Student: The target is plastocyanin from Actinomycetes.

Target sequence: MSTQHTVLIRNFAFVPNDLVINAGDSVAWTNQDSITHTATSDASPPVWDTGDILPGRTSSPITFQTLGTFPYHCRIHPDMRAGLMVIVSGG

Starting nanobody, numbered sequentially: EVQLVESGGGLVQPGGSLRLSCTTSTSFSNLIVAGWYRQAPGKQRELVASIFRSGRTYYADSMKGRFTISRDNARNTVFLEMNNLTTEDTAVYYCNADFPRSRYSSSQYWGQGTQVTVSS

Computed backbone of the complex, before any changes:
Amino acid sequence: MSTQHTVLIRNFAFVPNDLVINAGDSVAWTNQDSITHTATSDASPPVWDTGDILPGRTSSPITFQTLGTFPYHCRIHPDMRAGLMVIVSGG
Amino acid sequence: EVQLVESGGGLVQPGGSLRLSCTTSTSFSNLIVAGWYRQAPGKQRELVASIFRSGRTYYADSMKGRFTISRDNARNTVFLEMNNLTTEDTAVYYCNADFPRSRYSSSQYWGQGTQVTVSS
């Protein structure tokens, strides 16, 4: 059974910035700031990107199948950083 | 560029303890997440424990209560304290860490691995 997680964006920060999810889960970002943000993979080139998330909006969810760590940032405000960890589903 | 060096592996009897260390060549002030993985012969590599920049820790279910991940930011070192070891814990243990590479990117770095052998 898969779960959709929500990360809030407020005060130029991702909340939580240390999310752990199971493989097959998805994440959506809800922008509570009055300025546009993104969640953009730190890979070069990025392997995923929400695109622009306008004030008050929630991104389309992104599903994560690959195990590991996925650091990311806001493309517009790159000092806004977070990490996402994808683990094997529990029993 | 960023180098991770593991140490502390070795041979131990069942019920014993080991402490693994992983020292990085760059400052932990930039750390995003670090962790320990292991791979036993004939098995897939599996997560053991992780520690985020925030200090949040995560442990795989089978390791919870026996293993402790910690770090010393001043020495740029991540530790794995392993207690009550069994033969099922025999594996090569790898540390990894994610650090920024540029303003818009980061990279994942892996150590060479250290062998842990639990044998009666």
């Amino acid at each position: 059974m898969s779960t959709q997680h929500t990360v809030l964006i407020r005060n130029f920060a991702f909340v939580p910035n240390d999310l752990v999810i199971n493989a097959g889960d998805s994440v959506a970002w809800t922008n509570q700031d009055s300025i546009t943000h993104t969640a953009t993979s730190d890979a070069s080139p990025p392997v995923w990107d929400t695109g622009d998330i306008l004030p008050g909006r929630t991104s389309s969810p992104i599903t994560f199948q690959t195990l590991g760590t996925f650091p990311y940032h806001c493309r517009i405000h790159p000092d806004m950083r977070a990490g996402l960890m994808v683990i094997v589903s529990g029993g | 560029e960023v180098q991770l060096v593991e140490s502390g592996g070795g041979l131990v009897q069942p019920g014993g303890s080991l402490r693994l260390s992983c020292t990085t060549s760059t400052s932990f002030s930039n750390l995003i997440v670090a962790g320990w993985y292991r791979q036993a012969p004939g098995k897939q590599r599996e997560l053991v424990a992780s520690i985020f920049r925030s200090g949040r820790t995560y442990y795989a279910d089978s390791m919870k209560g026996r293993f402790t991940i910690s770090r010393d930011n001043a020495r740029n070192t991540v530790f794995l304290e392993m207690n009550n070891l069994t033969t099922e814990d025999t594996a090569v243990y790898y540390c990894n860490a994610d650090f920024p590479r540029s303003r818009y990117s980061s990279s994942q770095y892996w150590g060479q691995g250290t062998q842990v052998t639990v044998s009666s």

Whether an edit helps or hurts binding is computed here, as is every structure, and none of it has been measured.

In the first step, what does Pro100Ile do to the binder's predicted affinity?

Tutor: It lowers it sharply. Pro100, in the binder's CDR3 loop, rests against the target's Arg81, and with isoleucine no reliable bound arrangement emerges. Proline restricts the backbone, so it may be holding the loop in shape. The starting design remains the incumbent.

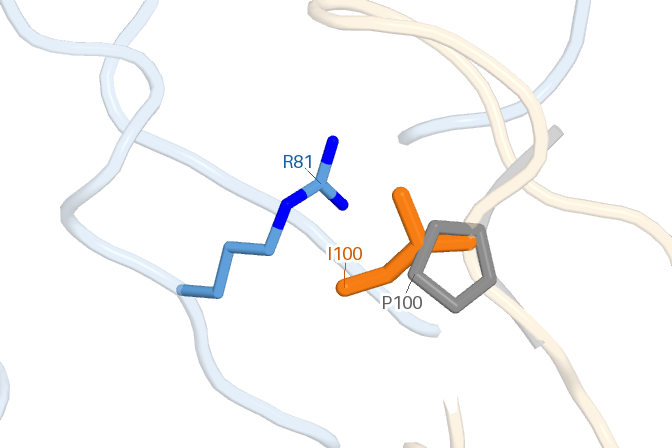
Pro100Ile near target Arg81, with the old side chain gray, the new one orange and target residues blue. These views use one predicted model apiece and draw its polar contacts as dashes; a bond that most other predictions lack is treated as absent in the text.

Student: Is the Ser106Arg variant predicted to be a stronger binder than the incumbent, or a weaker one?

Tutor: A much weaker one. Ser106 in CDR3 sits against target Asp42 and hydrogen-bonds to it, including backbone to backbone. Arginine might seem a natural partner for aspartate, but the variant has no convincing placement. A long side chain probably cannot fit where serine does.

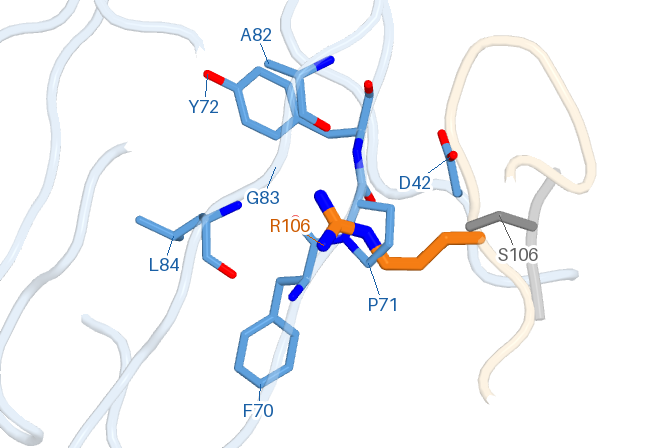
Ser106Arg overlaid on the earlier design's pose, with target residues including Asp42, Pro71 and Tyr72.

Student: Should Asp98Asn with Pro100Glu be considered a downgrade?

Tutor: Yes, a severe predicted downgrade. Asp98 in CDR3 hydrogen-bonds to target Thr69 and touches target Pro71. The pair removes a charge there and swaps the rigid proline for a flexible, charged residue. The modelled complex becomes uncertain, and this step cannot divide the blame.

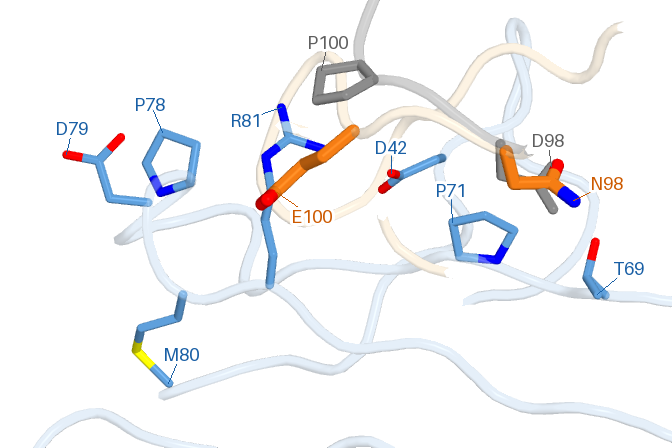
Asp98Asn and Pro100Glu overlaid on the earlier design's pose, with target residues including Thr69, Pro71 and Arg81.

Student: Any predicted binding benefit from Ser105Trp?

Tutor: None; it is predicted to be a major liability. Ser105 in CDR3 only grazes the target's Asp42, Ser44 and Arg81, yet tryptophan leaves the binder without a dependable fit. A large ring may be hard to accommodate beside these polar residues. Light contact need not mean spare room.

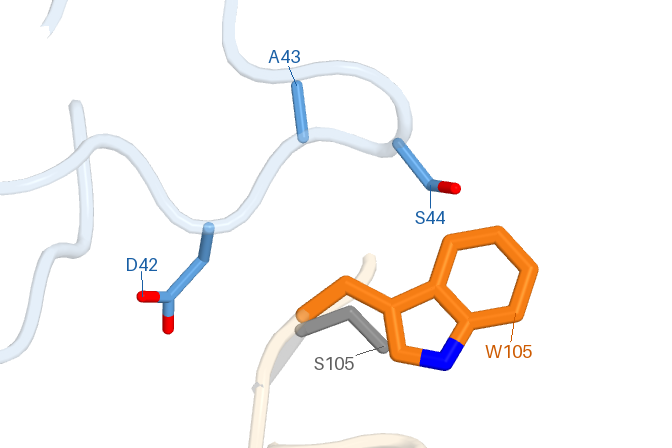
Ser105Trp with target Asp42, Ala43 and Ser44.

Student: Is Pro100Trp with Arg103Met predicted to bind more weakly than the incumbent, or more strongly?

Tutor: Far more weakly, the prediction says. Arg103 in CDR3 leans on target Pro78, and its backbone hydrogen-bonds to target Arg81. Methionine could in principle keep a backbone bond, but no trustworthy complex appears. Losing Pro100 might be enough to explain that, so methionine's own effect is unknown.

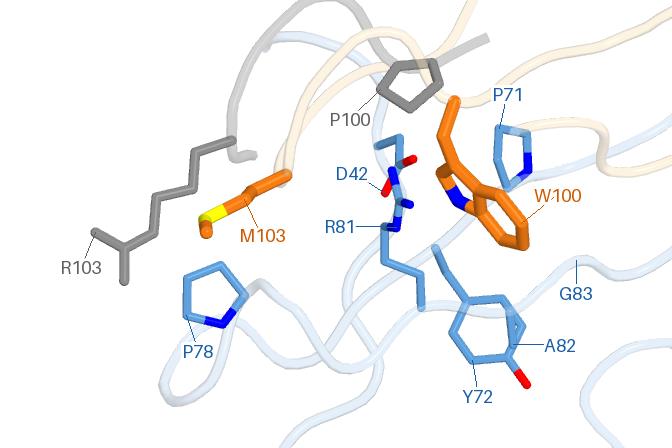
Pro100Trp and Arg103Met with target residues including Pro71, Pro78 and Arg81.

Student: What do Arg56Lys and Ser107Ala together do to predicted affinity?

Tutor: They raise it, and both enter the incumbent. In CDR2, Arg56 touches target Asp18 and Val20, forming a salt bridge with Asp18 and a hydrogen bond to its backbone. Lysine, also positive, keeps the Asp18 interactions but loses Val20. Position 107 in CDR3 has no lasting target contact as serine or alanine. These contacts do not explain the gain, and neither edit can claim it alone.

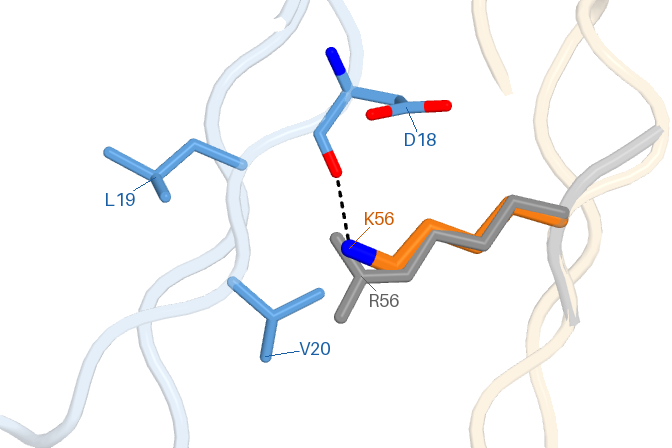
Arg56Lys with target Asp18, Leu19 and Val20.

Student: Is Asp98Tyr expected to make a stronger or a weaker binder?

Tutor: Neither; it is predicted to bind about equally. Tyrosine keeps the contact with target Pro71, lies against target Thr69 and hydrogen-bonds to that residue's backbone. Meanwhile the binder's Gln108 loses its hydrogen bond to Thr69. The gains and losses may cancel, and a negative charge at 98 seems dispensable. The incumbent keeps aspartate.

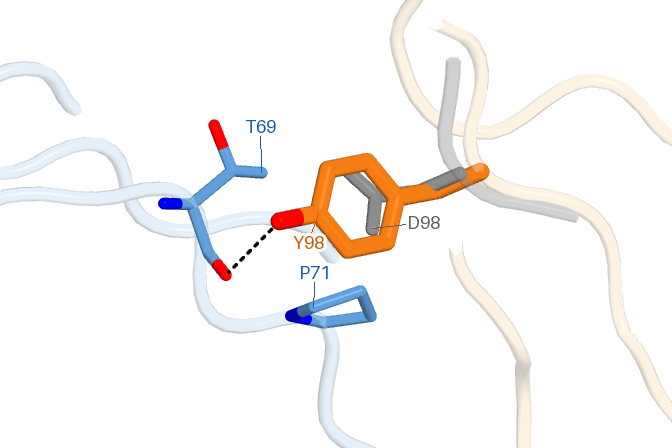
Asp98Tyr with target Thr69 and Pro71.

Student: Is Phe52Tyr with Ser106Gln a downgrade from the incumbent?

Tutor: Yes, a large one in the prediction, with no credible docking. Phe52 in CDR2 lies across target Asp18, Val20 and Gly83, where an added hydroxyl might lack room or a partner. Glutamine also lengthens the side chain beside target Asp42, as arginine does. Either edit could be responsible.

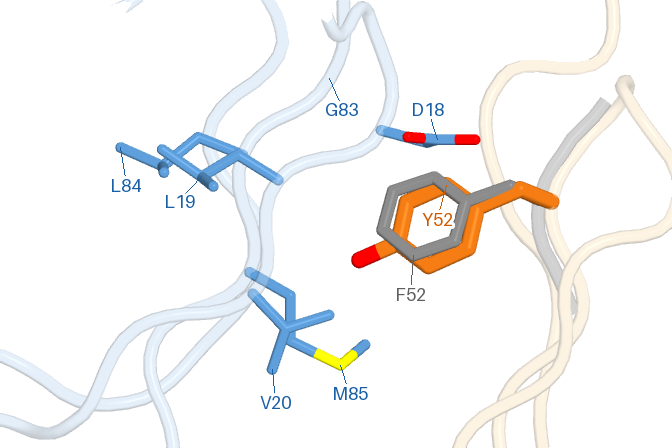
Phe52Tyr overlaid on the earlier design's pose, with target residues including Asp18, Val20 and Gly83.

Student: Any benefit from Pro100Ile now that the incumbent carries Lys56 and Ala107?

Tutor: None; it remains a serious predicted liability. Proline's contact with target Arg81 again gives way to an unresolved complex. The edits at 56 and 107 do not make up for whatever proline supplies.

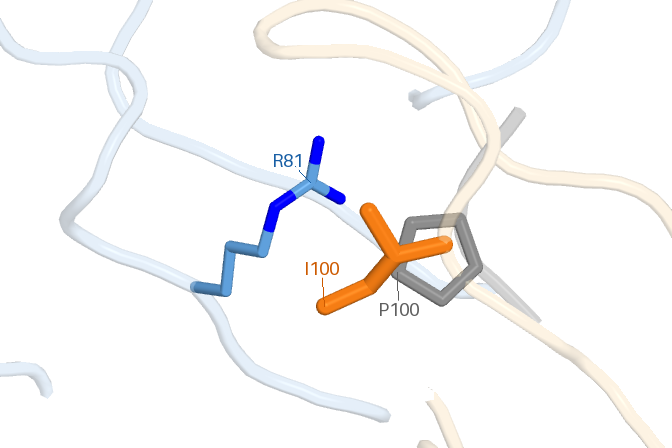
Pro100Ile with target Arg81.

Student: Would the Ser50Tyr variant be expected to bind more weakly or more strongly?

Tutor: More weakly, by prediction. Ser50 in CDR2 touches target Met85. Tyrosine keeps that contact and reaches target Thr69 too, yet is rejected. The contacts alone do not show why, though the ring may crowd a spot suited to something small.

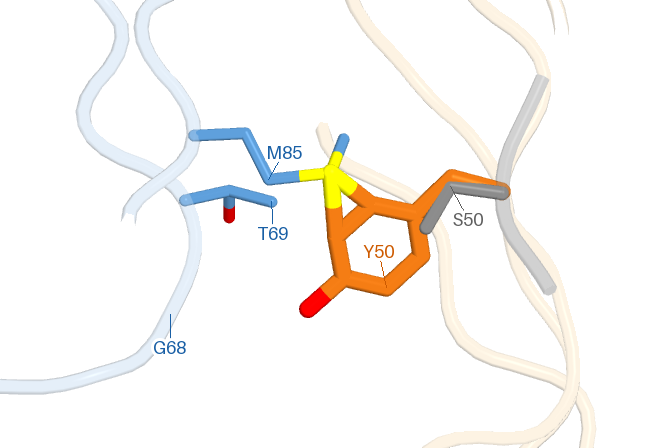
Ser50Tyr with target Gly68, Thr69 and Met85.

Student: What do Ile32Leu and Tyr104Phe do to predicted affinity?

Tutor: They lower it greatly. Ile32 in CDR1 rests on target Pro71, and Tyr104 in CDR3 on target His73 and Pro78. One edit moves a branch point and the other removes a hydroxyl. Both look conservative, but together they leave no well-defined binding mode. Precise shape may matter at either site or both.

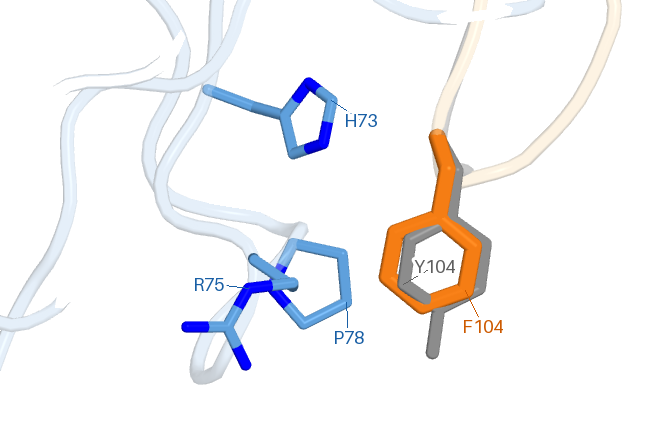
Tyr104Phe with target His73, Arg75 and Pro78.

Student: Is the Ser102Thr variant modelled as stronger than the incumbent, or weaker?

Tutor: Stronger, by prediction, and it becomes the incumbent. Both residues at this CDR3 position hydrogen-bond to target Arg81 through their backbone, so no new contact accounts for the gain. Threonine's branched side chain may steady the loop.

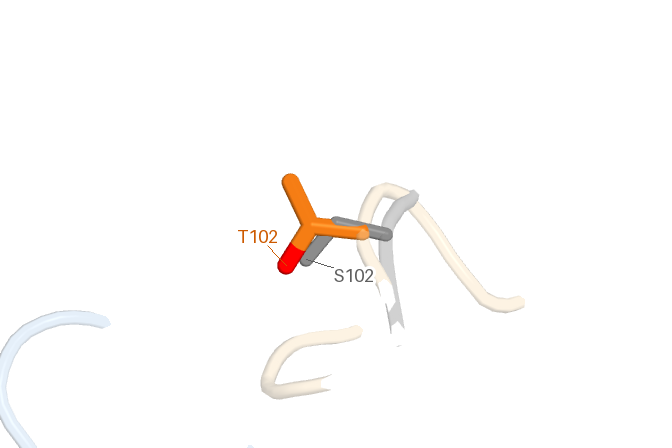
Ser102Thr, with no target residue near enough to be drawn.

Student: Should Lys56Met with Tyr58Trp count as a downgrade?

Tutor: Yes, a steep predicted downgrade. Methionine still touches target Asp18, but has no positive charge and loses the hydrogen bond to its backbone. Tyr58 in CDR2 lies on target Met85 and Ile87; tryptophan keeps Ile87 but trades Met85 for Val20. The binder's Leu47 picks up Met85, while its Phe52 loses target Gly83. The lost polar anchor, the shifted packing or both could be the cause.

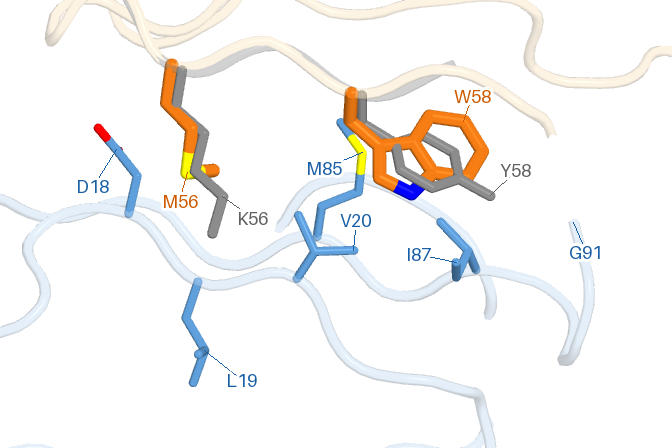
Lys56Met and Tyr58Trp with target residues including Asp18, Val20, Met85 and Ile87.

Student: Any benefit from Pro100Ile with Thr102 in place?

Tutor: None; the predicted cost is again large, but this time the contacts can be read. Isoleucine still touches target Arg81. The binder's Ser106, however, loses its backbone-to-backbone bond with target Asp42 and meets target Pro71, while its Tyr58 leaves target Met85. A salt bridge from binder Lys56 to target Asp18, absent in the current incumbent, reappears without rescuing the variant. This fits the idea that proline positions the rest of the loop.

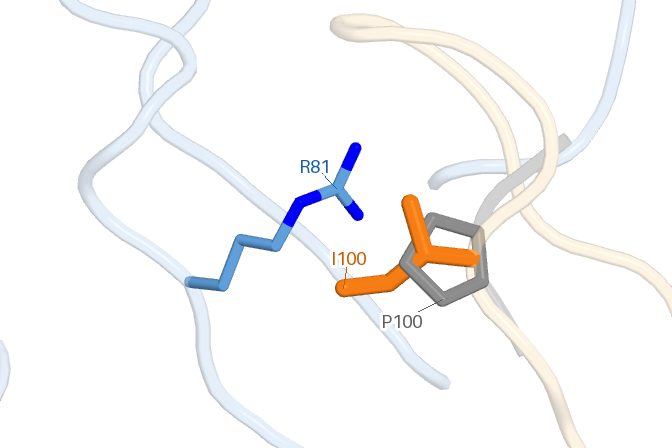
Pro100Ile with target Arg81.

Student: Is the variant with Asp98Asn alone predicted to bind more weakly or more strongly?

Tutor: Much more weakly, according to the model. Asparagine keeps the contact with target Pro71, but both it and the binder's Gln108 lose their hydrogen bonds to target Thr69. Uncharged tyrosine is tolerated here even without the Gln108 bond, so charge alone is an unlikely explanation. What seems to count is that residue 98 holds on to Thr69 itself.

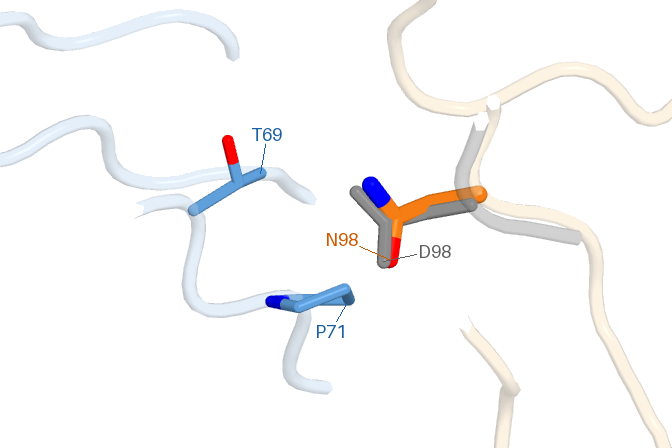
Asp98Asn with target Thr69 and Pro71.

Student: What does Val33Ile do to predicted affinity?

Tutor: It raises it, and the edit is kept. Val33 in CDR1 touches target Thr69. Isoleucine preserves that contact and reaches target Gly83, while the binder's Ser54 settles against target Asp18. The extra carbon probably fills space over the glycine, which has no side chain, while keeping valine's branching.

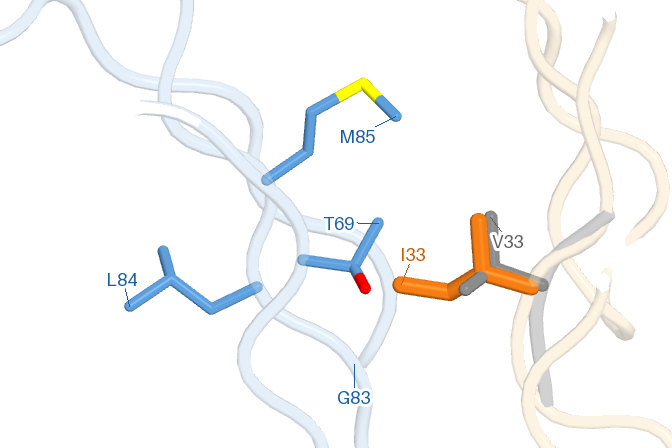
Val33Ile with target Thr69, Gly83, Leu84 and Met85.

Student: Which design comes out best overall?

Tutor: The one carrying Val33Ile, Arg56Lys, Ser102Thr and Ser107Ala. It is predicted to bind far better than the start, with a confidently modelled interface.

Final sequence: EVQLVESGGGLVQPGGSLRLSCTTSTSFSNLIIAGWYRQAPGKQRELVASIFRSGKTYYADSMKGRFTISRDNARNTVFLEMNNLTTEDTAVYYCNADFPRTRYSSAQYWGQGTQVTVSS

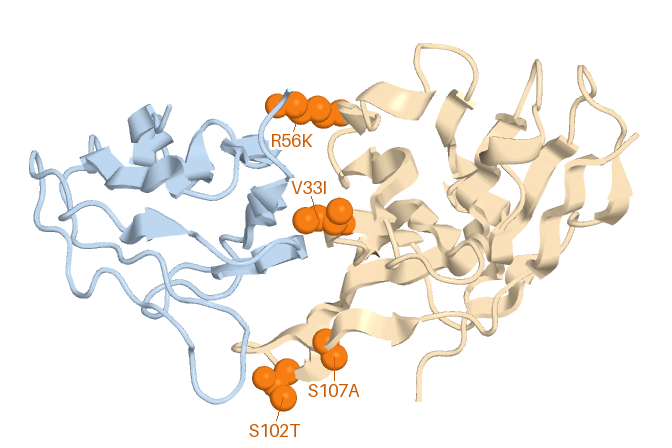
The whole final complex, with the target pale blue, the binder pale orange and the side chains that differ from the start as orange spheres.

Student: So what does this target want from a binder?

Tutor: On its strands, the predictions favor close packing backed by hydrogen bonds. The binder's Ile32 covers target Pro71, and its Ile33 covers Thr69 and Gly83. The binder's aromatic Phe52 and Tyr58 span the target's Val20, Gly83, Met85 and Ile87, with a small Ser50 beside Met85. Target Asp18 is met by hydrogen-bond donors, the binder's Ser54 and Lys56. Target Thr69 appears to need a hydrogen bond from binder position 98, which aspartate or tyrosine provides, with Gln108 joining in alongside aspartate.

In the binder's CDR3, the predictions favor proline at 100, threonine at 102, and small serines at 105 and 106 beside target Asp42. The backbones of binder residues 102 and 103 hold target Arg81, while Tyr104 rests on target His73 and Pro78.

They argue against replacing the binder's Pro100, putting asparagine at 98, or adding bulk at 50, 105 or 106. The substitutions at 32, 52, 58, 103 and 104, and methionine at 56, fare poorly only in pairs and are untested alone, so they call for caution. The predicted gains all come from modest changes that preserve the existing fit.